# Substitutions in a nanobody designed against a phage XkdN-like protein

The target, a phage XkdN-like protein: MLITGDMLLENSKKINSDKREKIKIYIKELDGDLECELLNKEDYLDLILSKEKDKDLEVIYNSCSIFRDDRLIEKLGCKSNPVSVVSKVLKDPTIYRLADLILVASGYGEKDLVSIVEETKN

The starting nanobody, numbered sequentially along its chain: EVQLVESGGGLVQPGRSLTLSCAASGFTLSDFTTGWYRQAPGKQRELVAAIDDGIILLADSVKGRFTISRDNAKNSIYLQMNSLRPEDTALYYCAAISFSLGEYYWGQGTQVTVSS

In silico complex, binder last:
């Protein structure tokens, strides 16, 4: 069945909801649960433009509001580059694993999101 | 050759337990975020649990009932499912995913059916 304009409009309402799904991820380094929001389309587009390490920090910074606290950022000297606050409070191995898990939970690791339709005109 | 092979599914009564196992061959699980997805008929696939070194996620619907673990020496992950409910009925898939490496591996799935 070919996609229709009405299907696109209905899907747009679903994906542009103001409410992001939240998840809790246990972090052994902190022995606690970190609350994160799944990434939306705009968050993912911003990641495409980042260096690989910057992508990991941006994933975590944009997903987990606890890192976007102005007082934390100022106390750790990150006002000129707020995203770097993440690297001040988590070790690099935790950052890499956490960023990947957030992307996986956001659906970017799923298979078969798109496929080529096989022609039957042979 | 690369494989993920799930086992441990079956038919069980509500309130019982099952342990799912997933063994990997052809690659090292500890290089990946690994976990379990499930898909019930007519529903979208959902992430149930994920694990990496020092990182664990459990979906809200299973938190307190399910536990995920990884044994790097056996190159395997496990899902302990306690207090099973009919809504846990699904095909359960093992997955190993690294967004940074661009590698995505999926098992064939094992059926879990929770019914009286």
């Amino acid at each position: 069945m070919l996609i229709t304009g009405d299907m696109l409009l209905e899907n747009s309402k679903k994906i542009n909801s103001d409410k992001r799904e939240k998840i809790k991820i246990y972090i052994k380094e902190l022995d606690g649960d970190l609350e994160c929001e799944l990434l939306n389309k705009e968050d993912y587009l911003d990641l495409i433009l980042s260096k690989e390490k910057d992508k990991d920090l941006e994933v975590i910074y944009n997903s987990c509001s606890i890192f976007r606290d102005d007082r934390l950022i100022e106390k750790l000297g990150c006002k000129s580059n707020p995203v770097s606050v993440v690297s001040k409070v988590l070790k690099d191995p935790t950052i890499y694993r956490l960023a990947d898990l957030i992307l996986v939970a956001s659906g970017y690791g799923e298979k078969d999101l798109v496929s080529i339709v096989e022609e039957t005109k042979n | 050759e690369v494989q993920l092979v799930e086992s441990g599914g079956g038919l069980v009564q509500p309130g019982r337990s099952l342990t799912l196992s997933c063994a990997a061959s052809g690659f090292t699980l500890s290089d990946f975020t690994t976990g379990w997805y499930r898909q019930a008929p007519g529903k979208q696939r959902e992430l149930v649990a994920a694990i990496d070194d020092g990182i664990i996620l459990l979906a809200d619907s299973v938190k307190g009932r399910f536990t995920i673990s990884r044994d790097n020496a056996k190159n395997s992950i496990y899902l302990q499912m306690n207090s099973l409910r009919p809504e846990d009925t699904a095909l359960y898939y093992c997955a190993a995913i690294s967004f940074s490496l661009g590698e995505y591996y999926w098992g064939q799935g094992t059926q879990v059916t929770v019914s009286s």

All structures and binding effects here are computed rather than measured.

## T33Q

Q: In the binder's CDR1, T33 rests against the target's L101 and V104. What does T33Q do?

A: The predicted effect is negative, and the variant has no reliable modelled position. Glutamine may be too long and polar for this hydrophobic stretch of helix.

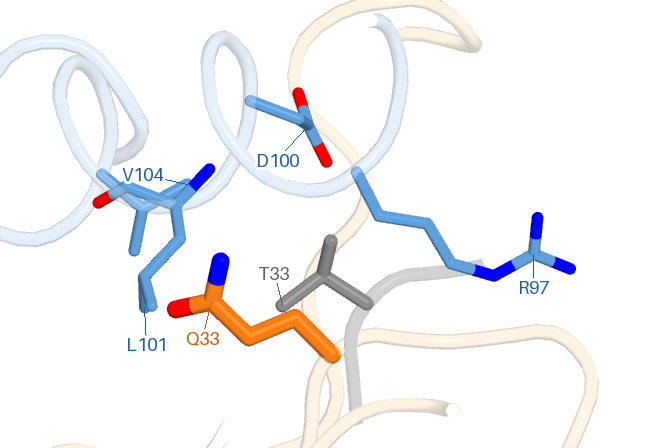
T33Q, with the old side chain gray, the new one orange, and target R97, D100, L101 and V104 blue. The close-ups each come from a single predicted structure, whose polar contacts are dashed; a bond that most other predictions lack is treated as absent in the text.

## G54E and Y104L

Q: Binder G54 shares a backbone hydrogen bond with target K28, while binder Y104 lies against target G109. How does G54E with Y104L fare?

A: The predicted effect is strongly negative, with no trustworthy complex to inspect. The backbone pairing may need glycine's flexibility, but either substitution could be responsible.

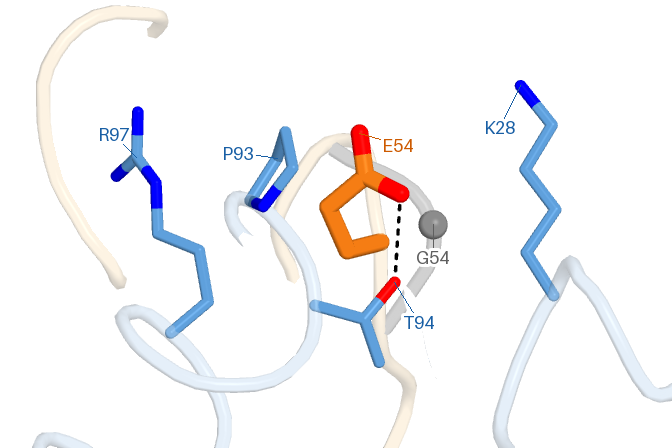
G54E beside target K28, P93, T94 and R97.

## D52E

Q: In CDR2, binder D52 forms a salt bridge with target R97. What follows from D52E?

A: A negative predicted effect follows, and the nanobody's placement becomes uncertain. The charge is unchanged, so glutamate's extra length is the likely problem.

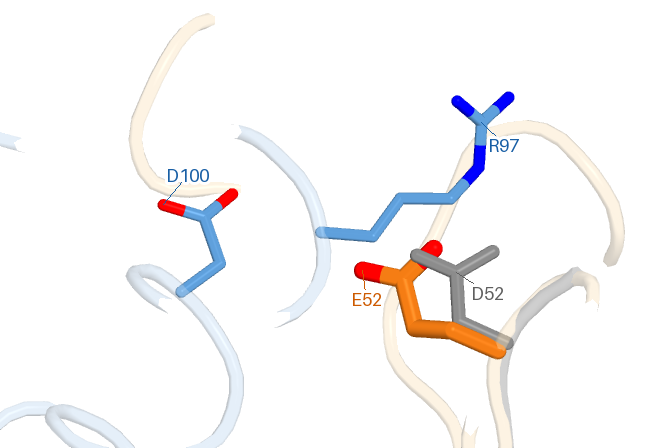
D52E with target R97 and D100.

## D53G and F99E

Q: Binder D53 also pairs with target R97, and F99 in CDR3 contacts target D100, L103 and Y108. What happens with D53G and F99E?

A: The predicted effect is large and negative, and no dependable pose emerges. Losing a salt bridge could hurt, as could replacing a hydrophobic ring with an acid beside target D100.

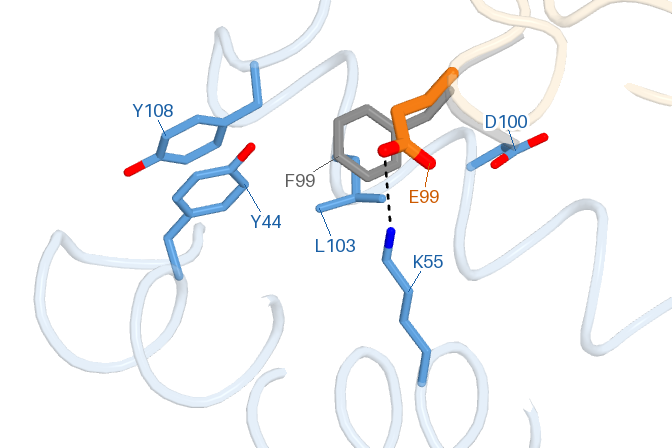
F99E among target K55, D100, L103 and Y108.

## D52N and S100R

Q: Binder D52 bridges to target R97, whereas S100 in CDR3 has no lasting contact. What do D52N and S100R bring?

A: Their predicted effect is positive, and this variant replaces the start as the running best. Binder N52 stays against target R97, now through a hydrogen bond. Binder R100 forms a salt bridge with target D56 and leans on target Y96, while binder I55 picks up target L98. Arginine's reach plausibly helps, though the two substitutions share the credit.

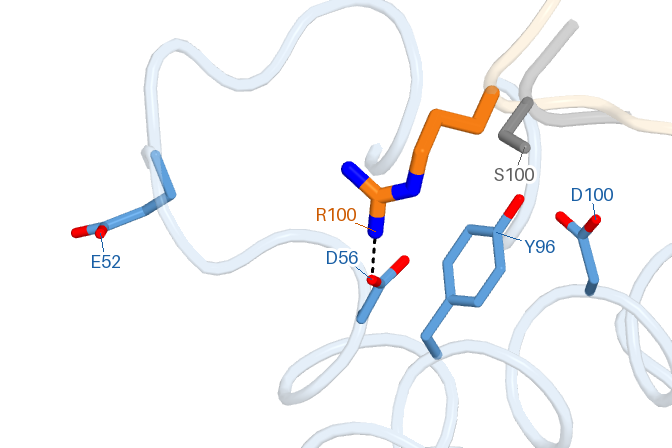
S100R with target E52, D56, Y96 and D100.

## F99P and R100G

Q: Binder F99 touches target L103 and Y108 and makes a backbone hydrogen bond to target D100. Its neighbour R100 engages target D56 and Y96. What about F99P with R100G?

A: Against the running best, the predicted effect is negative. The nanobody shifts: its P99 meets target Y96, its G100 backbone bonds to target D100, and its L101 reaches target L103 and G109. Binder T33 and A50 lose their hold on the helix around target L101. That loss and the missing arginine may outweigh the new contacts.

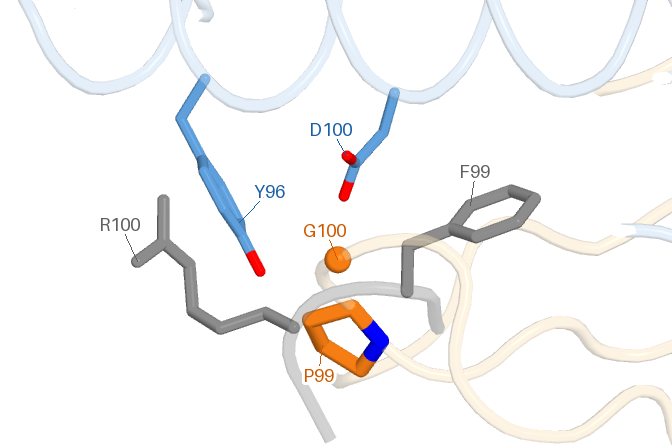
F99P and R100G near target Y96 and D100, with the old binder laid onto the new pose.

## I51V and I55R

Q: In CDR2, binder I51 only grazes target L101, while binder I55 nestles among target I27, R97, L98 and L101. How do I51V and I55R turn out?

A: The predicted effect is sharply negative, and the complex cannot be modelled with confidence. I55R is the likelier cause, since it would put a positive charge in a mostly hydrophobic site beside target R97, but it is not tested alone.

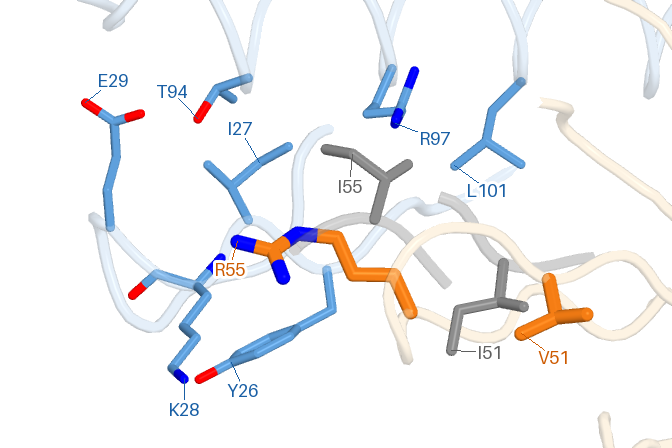
I55R and I51V with target I27, T94, R97 and L101.

## L58I

Q: Binder L58, also in CDR2, makes no consistent contact with the target. Does L58I matter?

A: The predicted effect is neutral, so the running best stands. Binder F99 gains a contact with target G109, but the isoleucine itself stays unengaged, probably explaining why little changes.

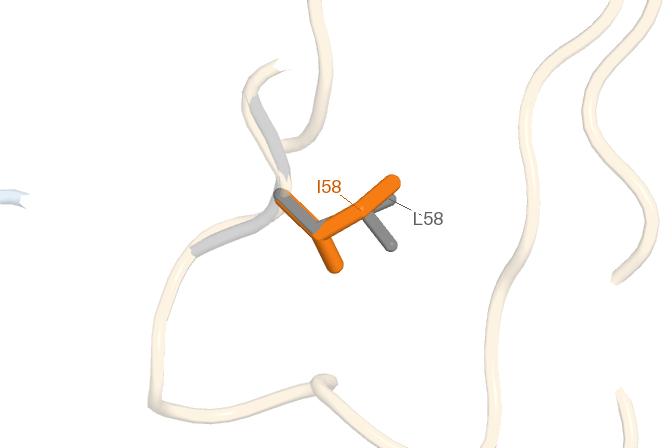
L58I, with no target residue near enough to draw.

## T33S and R100F

Q: Binder T33 sits on target L101 and V104, and binder R100 on target D56 and Y96. What comes of T33S with R100F?

A: The prediction is essentially unchanged, and neither is kept. Binder S33 only brushes target D100 and L101, and binder A50 loses target L101. Binder F100 gives up the salt bridge but spreads over target D56, Y96, A99, D100 and L103. Its backbone and binder S98 both hydrogen-bond to target D100. Broader packing may offset the losses.

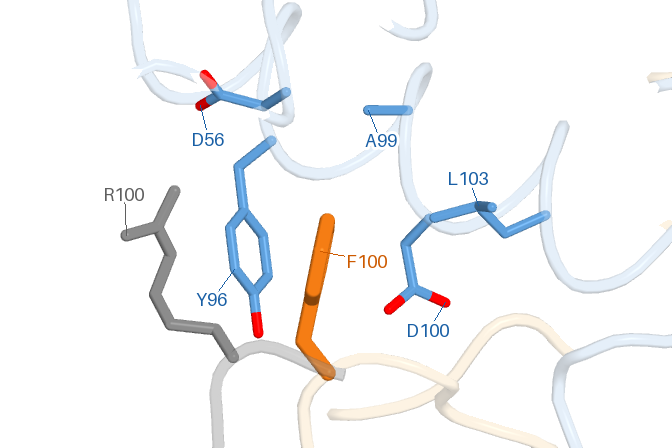
R100F among target D56, Y96, A99, D100 and L103.

## I55V

Q: Binder I55 contacts target I27, R97, L98 and L101. What does I55V, one carbon smaller, do?

A: It has a positive predicted effect and joins the running best. Binder V55 keeps target R97, L98 and L101 but lets go of I27, and binder F99 gains target G109. The smaller hydrophobic side chain may fit more comfortably, though the contacts alone do not explain the gain.

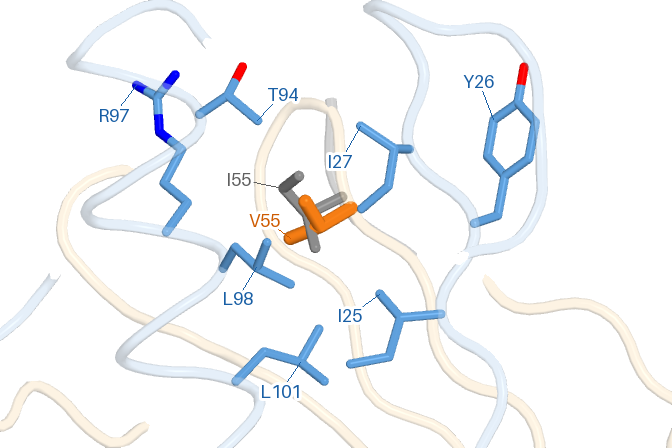
I55V with target I27, R97, L98 and L101.

## I56L

Q: Binder I56 pairs, backbone to backbone, with Y26 in a target strand. How does I56L compare?

A: The predicted effect is neutral, and isoleucine stays. Leucine preserves the hydrogen bond and adds packing against target Y26, while binder A50 loses target L101. The backbone seems to matter more here than the choice between these side chains.

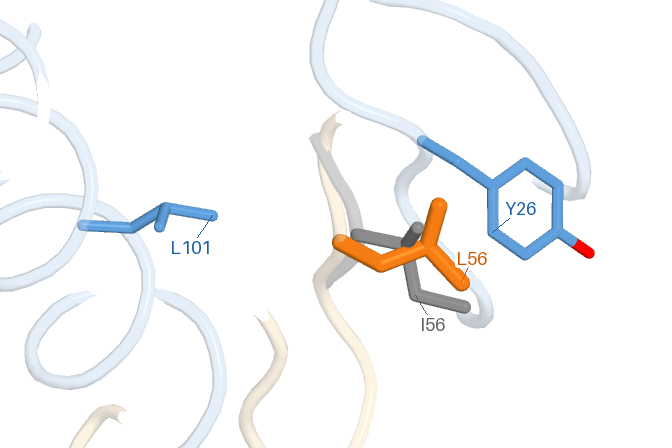
I56L beside target Y26 and L101.

## F99P and Y104S

Q: Binder F99 now touches target D100, L103, V104, Y108 and G109, and binder Y104 also meets G109. What results from F99P with Y104S?

A: The predicted effect is positive, and both enter the running best. Binder P99 rests on target L103, V104 and G109. Binder S104 hydrogen-bonds to the backbone of target K111, a residue that the backbone of binder G102 also engages. Binder R100 adds a salt bridge to target D100, and binder I97 reaches target E110.

CDR3 may settle better against the target's helix and following loop. Proline was also part of a losing variant with R100G, so its value probably depends on its neighbours.

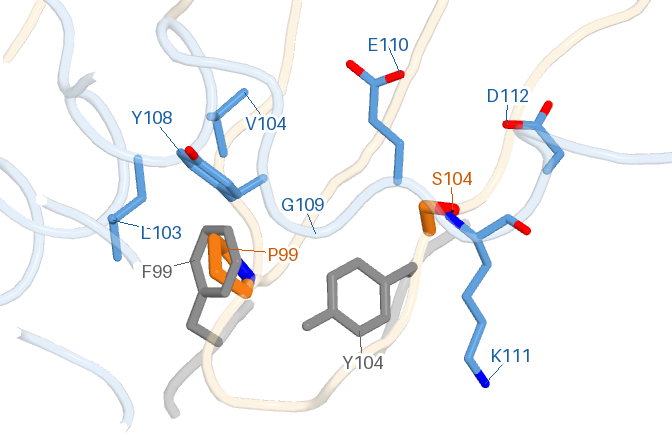
F99P and Y104S with target L103, V104, G109, E110 and K111.

## N52K and R100N

Q: Binder N52 lies against target R97. Binder R100 bridges target D56 and D100 and holds target Y96 through packing and hydrogen bonds. What do N52K and R100N change?

A: The predicted effect is strongly negative. Binder K52 contacts target Y96 and R97 and forms a salt bridge with target D100, but binder N100 scarcely reaches target Y96 and D100. Contacts also rearrange at binder T33, A50, I97 and P99. Losing the arginine's network is a plausible cause, although lysine beside target R97 may cost something too.

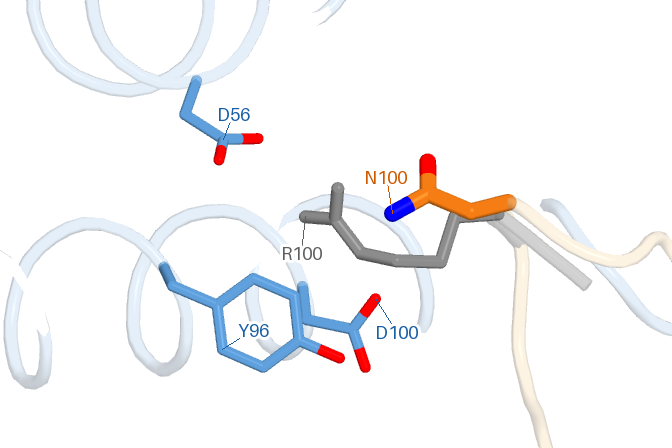
R100N with target D56, Y96 and D100.

## L58I and E103L

Q: Binder L58 now grazes target K24, and E103 in CDR3 skims target G109 and K111. How do L58I and E103L perform?

A: They leave the prediction about level and are not carried forward. Binder R45 gains a salt bridge with target D112, while binder A50 and I97 lose target L101 and E110, respectively. Both new side chains remain at the fringe, which probably limits their influence.

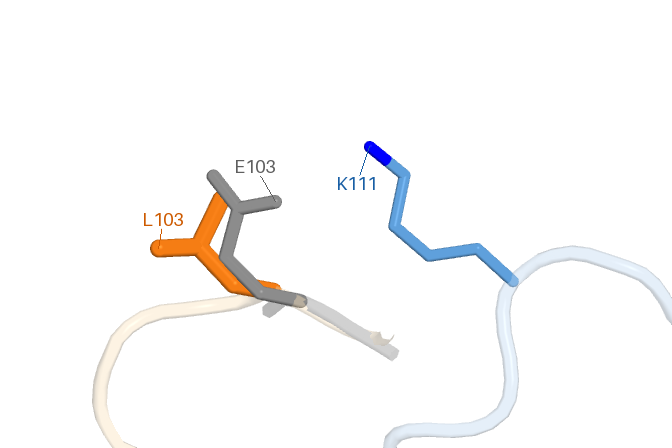
E103L near target K111.

## G102F

Q: The backbone of binder G102 hydrogen-bonds to target K111. What does G102F do?

A: Its predicted effect is neutral, and glycine is retained. The hydrogen bond disappears, and phenylalanine only skirts target G109 and K111, suggesting room for a ring but little for it to grip.

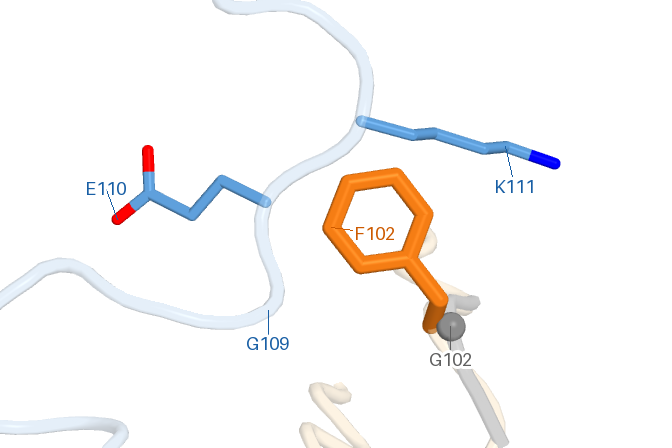
G102F with target G109, E110 and K111.

## G102E

Q: What if the same glycine, bonded to target K111, becomes an acid through G102E?

A: The predicted effect is again neutral, leaving the running best in place. Glutamate makes only glancing contact with target G109 and K111, and binder A50 loses target L101. No salt bridge forms with the lysine, which may be why the charge adds nothing.

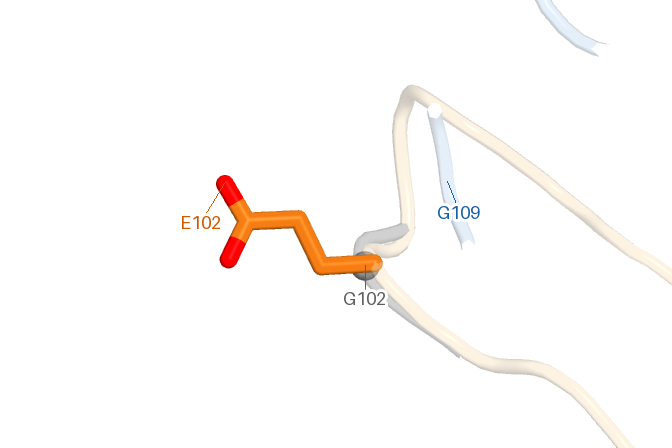
G102E beside target G109.

## The final design: D52N, I55V, F99P, S100R and Y104S

The overall best is the variant that adds F99P and Y104S to D52N, S100R and I55V. Relative to the start, the predicted effect is strongly positive, and the interface is modelled with confidence.

Its sequence: EVQLVESGGGLVQPGRSLTLSCAASGFTLSDFTTGWYRQAPGKQRELVAAINDGVILLADSVKGRFTISRDNAKNSIYLQMNSLRPEDTALYYCAAISPRLGESYWGQGTQVTVSS

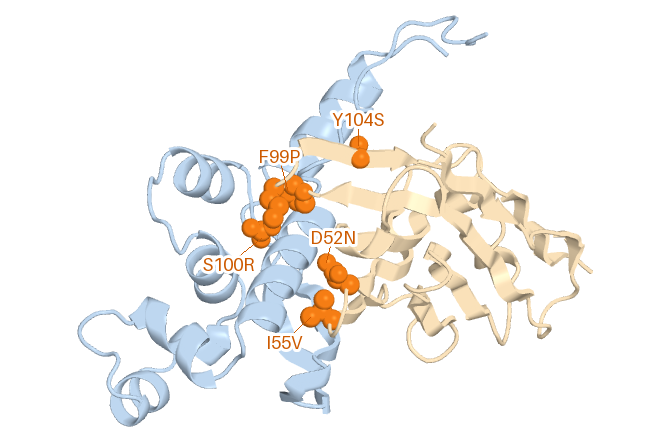
The final complex, with the target pale blue, the binder pale orange, and side chains that differ from the start as orange spheres.

## What this target wants from a binder

The predictions favor hydrophobic cover for the target helix around L101 and V104, supplied by binder T33, L47, A50, V55, L57, I97 and P99. Valine does better than isoleucine at binder position 55, the only gain isolated to one substitution. Nearby, binder G54 and I56 pair their backbones with the target strand, while short polar N52 and acidic D53 meet target R97.

In CDR3, they favor a large side chain at position 100. Arginine reaches target D56, Y96 and D100, and phenylalanine holds level in an earlier variant with T33S. Binder P99 and S104 do well together when R100 is present. Framework R45 and K63 add salt bridges to target E110 and D33.

The predictions disfavor lengthening the binder's side chains through T33Q or D52E. With less certainty, because these substitutions come in pairs, they also argue against charges at binder positions 54, 55 and 99, lysine at 52, losing the acid at 53, and small residues at 100. The substitutions tried at binder positions 56, 58, 102 and 103 make little predicted difference.